Biochemist: The target is ferredoxin-4 from Rhodobacter capsulatus: MDKATLTFTDVSITVNVPTGTRIIEMSEKVGSGITYGCREGECGTCMTHILEGSENLSEPTALEMRVLEENLGGKDDRLACQCRVLGGAVKVRPA

The starting antibody Fv, with VH and VL each numbered sequentially, is: VH: QVQLVQSGAEVKKPGASVKVSCKASGYTFTEGAIHWVRQAPGQGLEWMGYIVPGVDDANYHQNFKDRVTMTRDTSISTAYMELSRLRSDDTAVYYCARLTGGPNNPKPMDPWGQGTTVTVSS VL: DIVMSQSPSSLSASVGDRVTITCKSSQSLIFNSNGKNSLAWYQQKPGKSPKLLIYWGSKLASGVPDRFSGSGSGTDFTLTISSLQPEDFATYYCQQSLDLTTFGQGTKLEIK

Here is the predicted structure of the unmutated complex.
């Protein structure tokens, strides 16, 4: 199984994750401050700042892009409940 | 309320292995990390690595990578550190310590277990 | 590894004194855009496990007396005890957690 690394800088934890893992799935397990409301990508509560490795993430859907815009997300922000790590190394923190 | 309780003292010979347990209570064991730190007599603190119980993944300091294995059993909220091919300079007190984040932000290591003395002598 | 250097290695002081202990890292410990530092201070008494005093360089841990304070940023950090009490005689360690974890070598604070 292909693996990627995902680092949560607010807790200084790095984990090896299967490709396709959603960021929110690991946030809870490592105890990061990235949290959720709806888990459906509709509310923007799980907004996450991508510090490194944005090229290693799944492309946002049109829905995710609209929700990010509605919640004043910047170019390096994603929704942890929709965003998947596809490979390489990714570093994130709560938005 | 949050507690880490470690297994008792061990006396080992060079070449043997030791497995120290660290039982957690008072918080969700599968959230955050458990760190292992040792302290040789009269010396400072030496970080060995951490395990993330929720994903069963560990990171080890390079000095221990070949000899240490960190595991856990989530059904009993217990983390383990096993050190193999023991040498006399592995004589130390071994501590586990919790790290968790969350809405109140991460605390580095709080609390610590009470420590487990491992003596390696021929 | 990020190297952590504490100074002094030992210190003698009297009850009521103001004491300072310093810690230097080989790299900046700022870990996010908010300027927080991955730096903690611990107190350890003989035969006991370490106790967290300060995290993020300056945040006082719950239950720690306010005579303890942490300051500094980047590579240079200071722990200050404003008026030393009998129970403060112990060994103090700084710790970075930006890249894995490294402890300073410790500072032993003794009664004069």
């Amino acid at each position: 199984m292909d693996k990627a690394t995902l680092t949560f800088t607010d807790v200084s934890i790095t984990v090896n994750v299967p490709t396709g893992t959603r960021i929110i799935e690991m946030s809870e397990k490592v105890g990061s401050g990235i949290t959720y409301g709806c888990r459906e990508g509709e509310c923007g509560t799980c907004m996450t700042h991508i510090l490194e490795g944005s090229e290693n993430l799944s492309e946002p859907t049109a829905l995710e892009m609209r929700v990010l815009e509605e919640n004043l997300g910047g170019k390096d922000d994603r929704l942890a409940c929709q965003c998947r790590v596809l490979g390489g190394a990714v570093k994130v923190r709560p938005a | 309320q949050v507690q880490l309780v470690q297994s008792g003292a061990e006396v080992k010979k060079p070449g043997a292995s030791v497995k120290v347990s660290c039982k957690a209570s008072g918080y969700t064991f599968t959230e955050g990390a458990i760190h292992w730190v040792r302290q040789a007599p009269g010396q400072g603190l030496e970080w060995m690595g951490y395990i993330v119980p929720g994903v069963d993944d560990a990171n080890y300091h390079q000095n221990f990578k070949d000899r240490v294995t960190m595991t856990r059993d989530t059904s009993i909220s217990t983390a383990y550190m096993e050190l193999s091919r023991l040498r006399s300079d592995d004589t130390a007190v071994y501590y586990c310590a919790r790290l968790t984040g969350g809405p109140n932000n991460p605390k580095p290591m709080d609390p610590w277990g009470q420590g487990t003395t491992v003596t390696v002598s021929s | 590894d990020i190297v952590m250097s504490q100074s002094p290695s030992s210190l003698s002081a009297s009850v009521g004194d103001r004491v300072t202990i310093t810690c230097k890292s080989s790299q900046s410990l700022i870990f996010n855009s908010n300027g927080k530092n991955s730096l903690a201070w611990y107190q350890q008494k003989p035969g006991k496990s370490p106790k967290l005093l300060i995290y993020w360089g300056s945040k006082l841990a719950s239950g720690v007396p306010d005579r303890f304070s942490g300051s500094g940023s980047g590579t240079d950090f200071t722990l200050t005890i404003s008026s030393l009490q009998p129970e403060d005689f112990a060994t103090y360690y700084c710790q970075q957690s930006l890249d894995l974890t490294t402890f300073g070598q410790g500072t032993k604070l003794e009664i004069k």

All structures and binding outcomes here are computed predictions, not measurements.

What does VH G54A/N105A/K107A do?

Structural biologist: It ranks lower than the starting design, which stays. Originally, the VH G54 backbone hydrogen-bonds to target K29, while VH N105 and K107 have no stable contact. The mutant cannot be placed reliably, so the contacts don't identify a culprit.

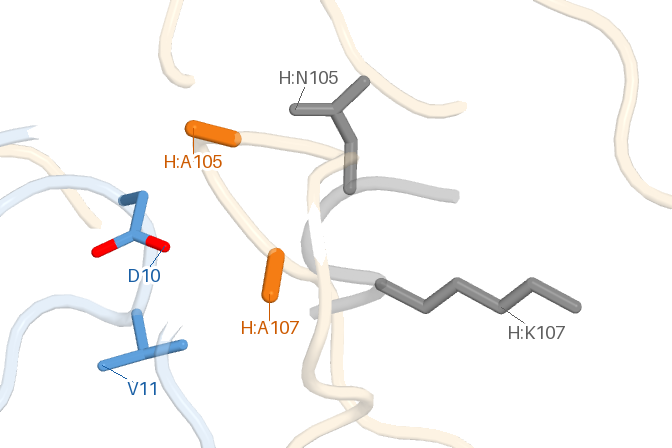
VH K107A and N105A near target D10 and V11, with the old binder overlaid on the new pose, old side chains gray, new ones orange and target residues blue. In every panel, a dashed line is a polar contact in that particular model; the text counts only contacts that most of the models share.

Biochemist: What about VH V55L with VL F31R/S97Y?

Structural biologist: Predicted affinity falls sharply. In the starting design, VH V55 rests against target V15, M26 and K29, VL F31 against target T9, and the VL S97 backbone hydrogen-bonds to target S12. Three contact sites change together, and the resulting pose is too uncertain to interpret.

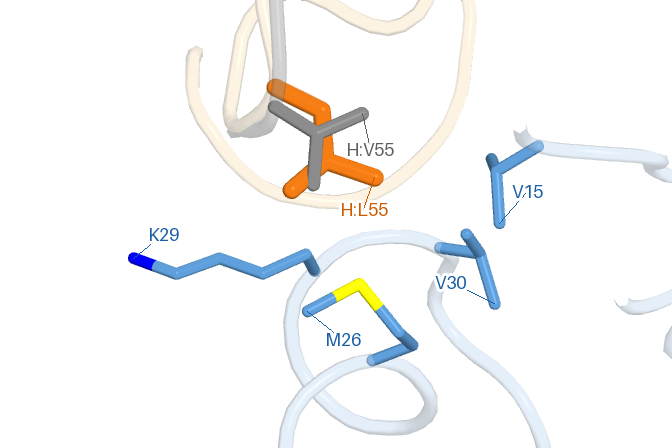
VH V55L beside target V15, M26, K29 and V30.

Biochemist: And VH V55I with VL F31Y?

Structural biologist: This ranks about the same and is not kept. The pose shifts: VH I55 only grazes target V15, M26 and K29, and VL Y31 meets target P94 instead of T9. VH L99 gains target V11, but VH D57 loses its hydrogen bond to the target N16 backbone. Such gains and losses may cancel.

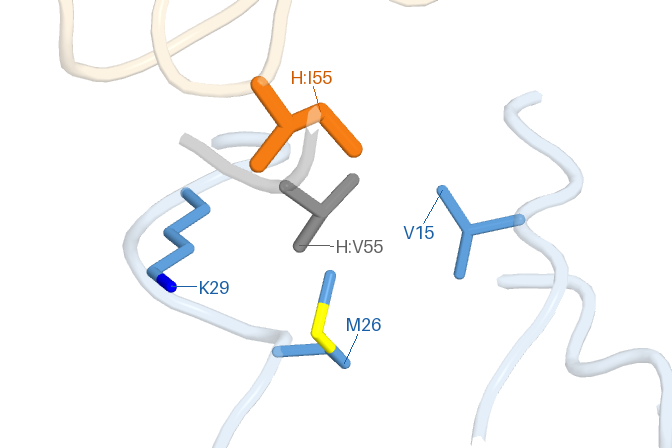
VH V55I with target V15, M26 and K29.

Biochemist: How does VH L99F/G102T fare in CDR-H3?

Structural biologist: It is a far poorer predicted binder, with no dependable pose. VH L99 normally lies against target I13, and VH G102 makes a backbone-to-backbone hydrogen bond with target G31. Either added bulk or lost glycine flexibility could spoil that close approach.

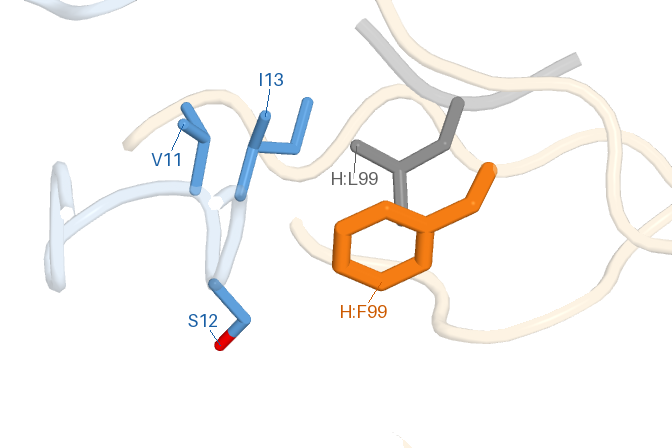
VH L99F near target V11, S12 and I13.

Biochemist: What happens with VH E31I/P106L?

Structural biologist: Predicted affinity rises, making this the best design so far. VH I31 brushes target E28 and K29, as the glutamate does, and also target G31. VH L106 reaches target V11, whereas proline has no stable contact, though VH V52 loses target V30. Covering a hydrophobic valine may help, as may removing a negative charge near target E28. Both substitutions carry forward.

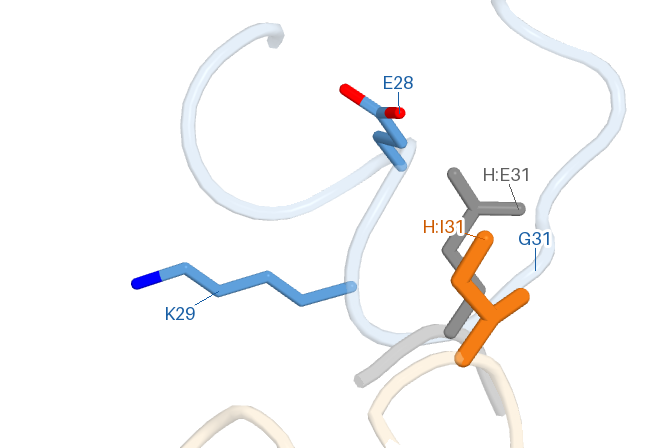
VH E31I beside target E28, K29 and G31.

Biochemist: On that background, what about VH N104R with VL L100G?

Structural biologist: The mutant ranks lower. VH 104 loses its light touch on target P94, and VL 100 loses its backbone hydrogen bond to target S12. Glycine has the same backbone groups, so leucine may help hold them in position. New hydrogen bonds from VH G101 and G102 to target G31 apparently don't compensate.

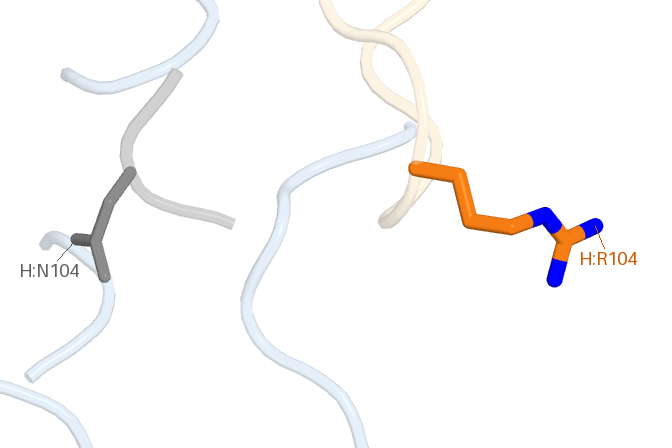
VH N104R, with the old binder overlaid on the new pose and no target residue close enough to draw.

Biochemist: And VH A33M/D57N?

Structural biologist: Predicted affinity is far lower, and no reliable pose emerges. Beforehand, VH A33 sits against target I13, and VH D57 hydrogen-bonds to both backbone and side chain of target N16. Methionine may overfill a space suited to alanine, although the asparagine could also contribute.

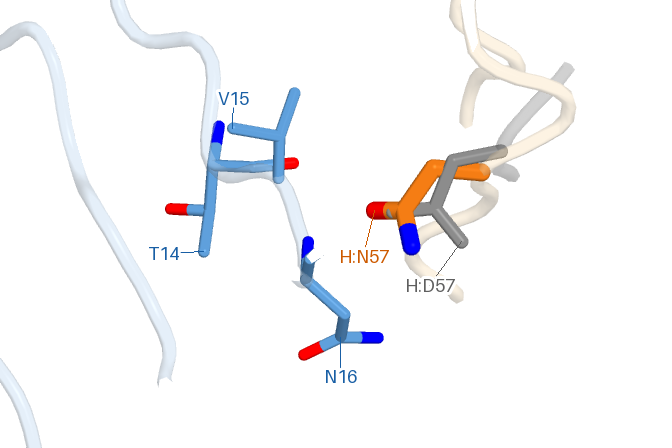
VH D57N near target T14, V15 and N16.

Biochemist: What comes of VH N105Y with VL S33D?

Structural biologist: The pair is predicted to be tolerated, with no advantage, and is left behind. Neither original residue has a stable contact. VL D33 now forms a salt bridge with target R93 and VH Y105 skims target D10, while VH V55 loses target V15. Pairing charges may repay little more than the cost of stripping their water.

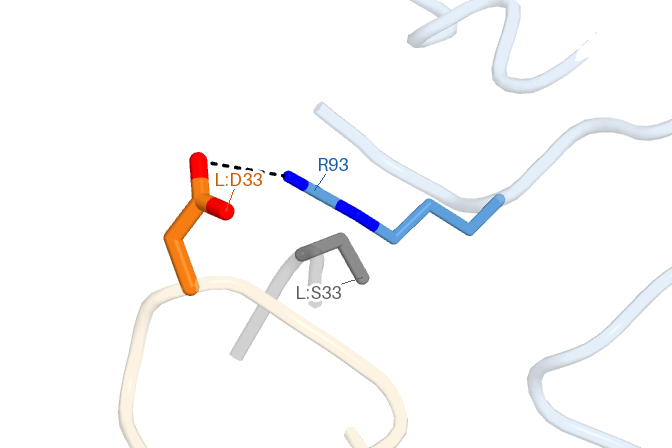
VL S33D and target R93, with the old binder overlaid on the new pose.

Biochemist: How about VH T30A with VL S97Q?

Structural biologist: Predicted affinity is essentially unchanged, so neither is kept. VH 30 grazes target K29 either way. VL 97 goes from a faint contact with target S12 to a hydrogen bond, but uses its backbone, as serine does in the starting design. The glutamine side chain may therefore add little.

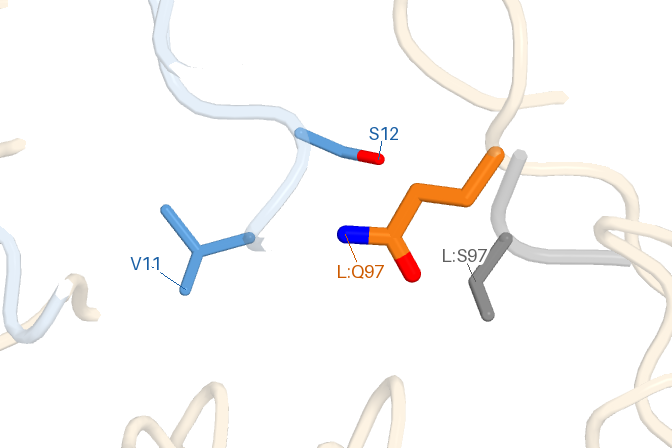
VL S97Q beside target V11 and S12.

Biochemist: What does VH N59S/P103R do?

Structural biologist: It is a poorer predicted binder. VH N59 hydrogen-bonds to the target T14 backbone and VH P103 rests on target G33, and neither replacement keeps a stable contact. Serine is plausibly too short to span the gap that asparagine bridges.

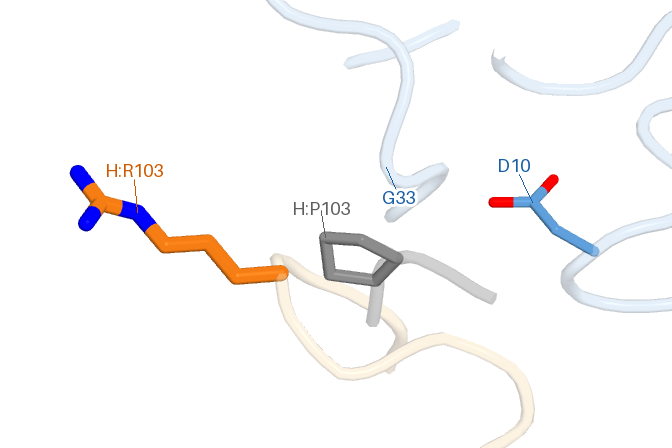
VH P103R near target D10 and G33.

Biochemist: How does VH A33M with VL S33Q/S97Y compare?

Structural biologist: It ranks far lower than the best design so far. There, VH A33 lies against target I13, VL S97 just reaches target S12, and VL S33 has no lasting contact. The mutant's pose is too doubtful to read. VH A33M and VL S97Y have now each appeared in two steep predicted losses, which suggests little room for bulk beside target S12 and I13, though neither substitution is seen alone.

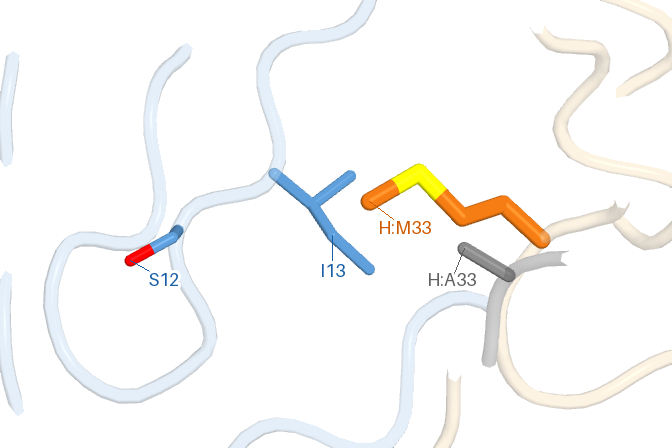
VH A33M near target S12 and I13.

Biochemist: And VH P103R paired with VL D99E?

Structural biologist: That ranks about level with the best design so far, which stays. Here VH R103 keeps the contact with target G33 and also touches and hydrogen-bonds to target T35. VL 99 only brushes target S12 with either acid. Since arginine can be accommodated, the serine looks the likelier problem in VH N59S/P103R.

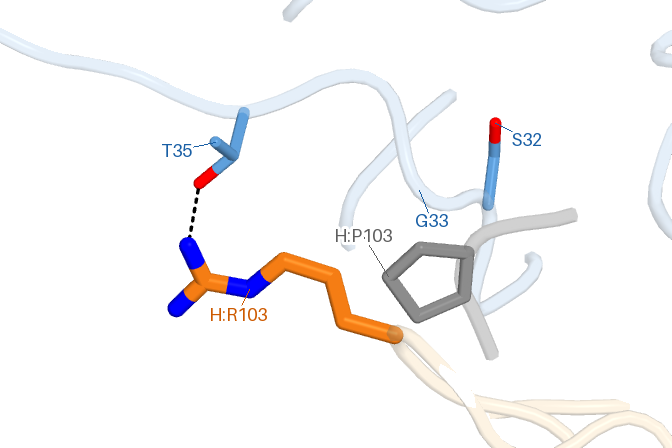
VH P103R with target S32, G33 and T35, the old binder overlaid on the new pose.

Biochemist: What about VH N104R with VL S33K/S97G?

Structural biologist: The combination is predicted to be severely damaging. The original contacts are slight: VH N104 skims target P94, VL S97 skims target S12, and VL S33 has no stable partner. With no trustworthy pose for the mutant, contacts can't explain so large a drop. One possibility is repulsion, since lysine occupies the position from which aspartate can pair with target R93. Glycine might also loosen CDR-L3, and VH N104R is shared with another lower-ranking mutant.

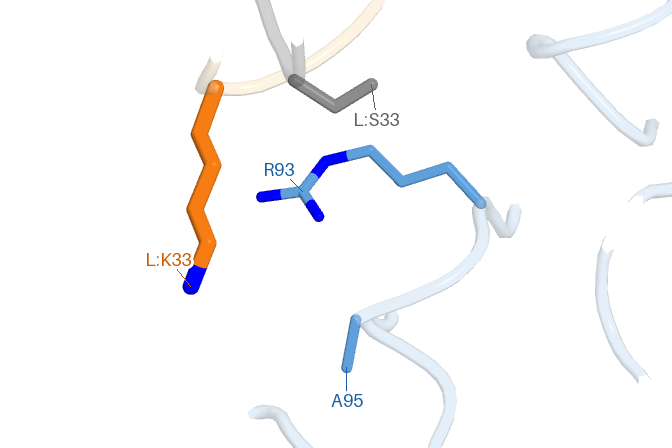
VL S33K near target R93 and A95.

Biochemist: What is the effect of VH D57Q/N105A?

Structural biologist: This is a better predicted binder, and both substitutions join VH E31I/P106L in the best design so far. VH Q57 gives up aspartate's hydrogen bond to the target N16 side chain but keeps the one to its backbone, and lies against both target V15 and N16. VH A105 lightly touches target D10, where asparagine has no stable contact. Elsewhere, VH L99 gains target V11 and VH L106 gains target D10, while VH V52 and V55 lose target V15. The longer, neutral glutamine may suit this strand, or the small alanine may let CDR-H3 settle closer.

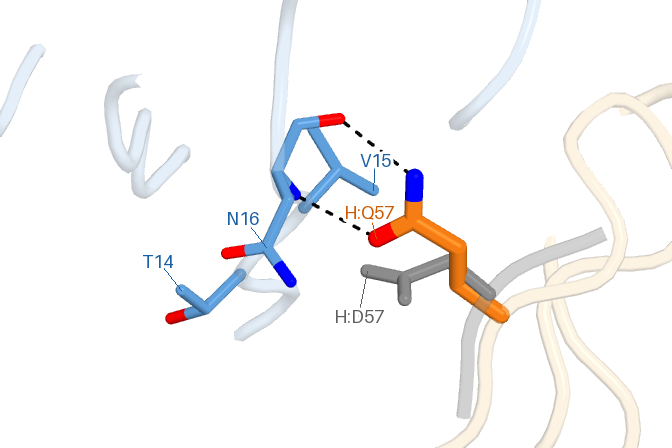
VH D57Q beside target T14, V15 and N16.

Biochemist: From there, what does VH G32I/Q57W with VL F31I do?

Structural biologist: Predicted affinity falls steeply, and the mutant has no credible placement. Before the change, VH G32 makes a backbone-to-backbone hydrogen bond with target K29, VH Q57 engages target V15 and N16, and VL F31 rests on target D10. A branched side chain in place of glycine could push the two backbones apart, but the other two substitutions may matter as much.

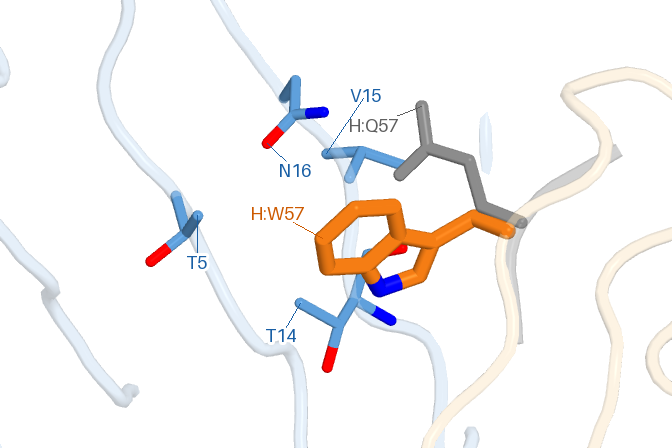
VH Q57W near target T5, T14, V15 and N16, with the old binder overlaid on the new pose.

Biochemist: And VH V55I/K107A with VL F31Y?

Structural biologist: It ranks higher, and all three carry forward in the best design so far. VH I55 keeps valine's contacts with target M26 and K29 and recovers target V15, plausibly through its extra carbon. VH A107 sits against target V11, whereas lysine has no stable contact. VL Y31 spreads across target T9, D10 and R93, where phenylalanine meets only D10. In exchange, VH Q57 loses target V15 and VH L106 loses target V11.

VH V55I with VL F31Y makes no real difference to the starting design's rank. The gain here may therefore come from VH K107A, or the pair may help only alongside the other accumulated substitutions.

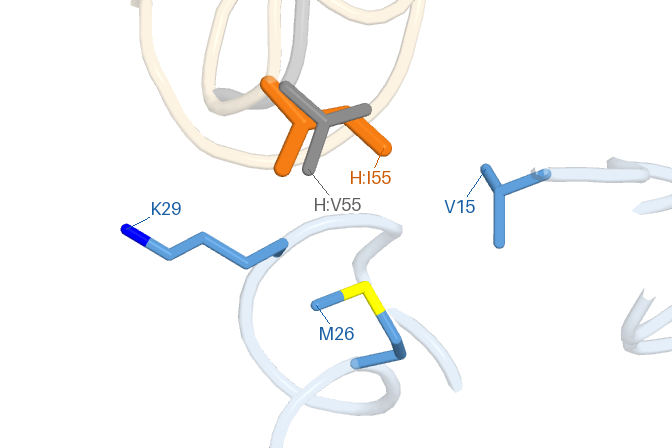
VH V55I beside target V15, M26 and K29.

Biochemist: How does VH L99H/T100I fare on that background?

Structural biologist: Its predicted affinity is lower. VH L99 touches both target V11 and I13, while histidine keeps only V11, and VH A107 loses its own contact with that valine. VH 100 has no stable contact as threonine or isoleucine. A polar, flat ring probably matches these two aliphatic side chains less well than leucine, although an indirect effect of VH T100I on the loop remains possible.

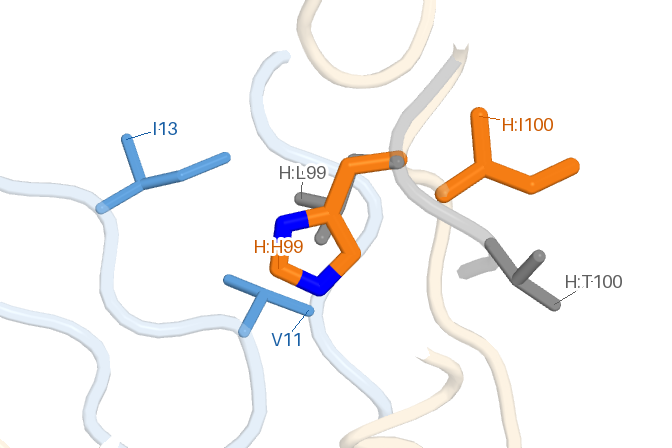
VH L99H and T100I near target V11 and I13.

Biochemist: What happens with VH Q57W and VL L100H?

Structural biologist: The mutant is a much poorer predicted binder. VH W57 covers target V15 and N16, but hydrogen-bonds to the backbone of target T14 in place of N16, and VH N59 loses its own bond to that T14 backbone. VL H100 merely grazes target S12, without the backbone hydrogen bond that leucine makes. Tryptophan may be displacing a neighbor while histidine disturbs the other end of the strand, and the two effects can't be separated.

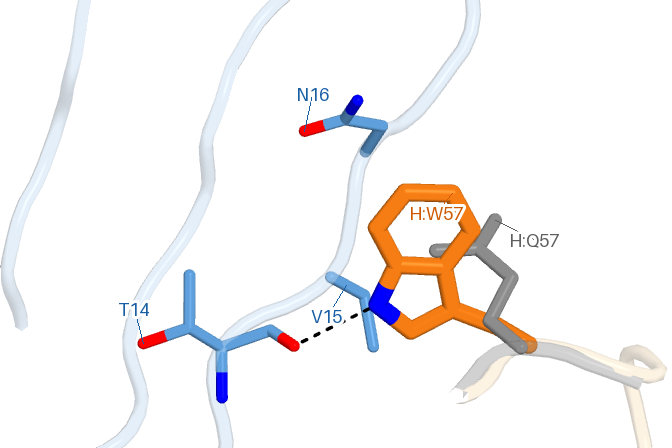
VH Q57W beside target T14, V15 and N16.

Biochemist: Which design is best overall?

Structural biologist: The one carrying VH E31I/V55I/D57Q/N105A/P106L/K107A and VL F31Y. It ranks far higher than the start, and its interface is predicted with confidence. Its sequence is: VH: QVQLVQSGAEVKKPGASVKVSCKASGYTFTIGAIHWVRQAPGQGLEWMGYIVPGIDQANYHQNFKDRVTMTRDTSISTAYMELSRLRSDDTAVYYCARLTGGPNALAPMDPWGQGTTVTVSS VL: DIVMSQSPSSLSASVGDRVTITCKSSQSLIYNSNGKNSLAWYQQKPGKSPKLLIYWGSKLASGVPDRFSGSGSGTDFTLTISSLQPEDFATYYCQQSLDLTTFGQGTKLEIK

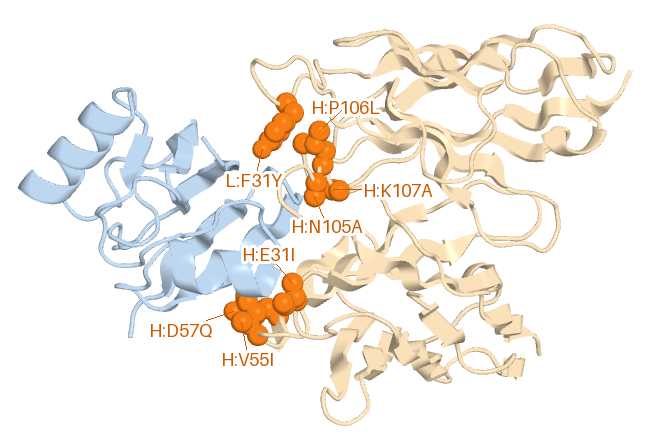
The whole final complex, with the target pale blue, the binder pale orange and side chains that differ from the start as orange spheres.

Biochemist: So what does this target want from a binder?

Structural biologist: The predictions favor a row of hydrogen bonds along the target strand from S12 to N16. The backbones of VL S97 and L100 hold target S12, while VH Y50 and N59 reach the target T14 backbone and VH Q57 the target N16 backbone. Those VH positions seem to need polar side chains of sufficient length.

Around that row, they favor modestly sized aliphatic residues: alanine at VH 33 against target I13, leucine at VH 99 across target V11 and I13, alanine at VH 107 on target V11, and isoleucine at VH 55 between target V15 and the helix residues M26 and K29. VH G32 bonds to the backbone of that helix. VH L106 and VL Y31 cover target D10, with the tyrosine extending to target T9 and R93.

They disfavor mutants that put bulk at VH 32 or 33, tryptophan at VH 57, a ring at VH 99 or tyrosine at VL 97. The same goes for those that replace the glycines at VH 54 and 102, shorten VH N59, remove VL L100, or add positive charge at VH 104 or VL 33. An added salt bridge or hydrogen bond at the rim brings no clear predicted gain. Every substitution comes in a group, so each of these single-position preferences remains an inference.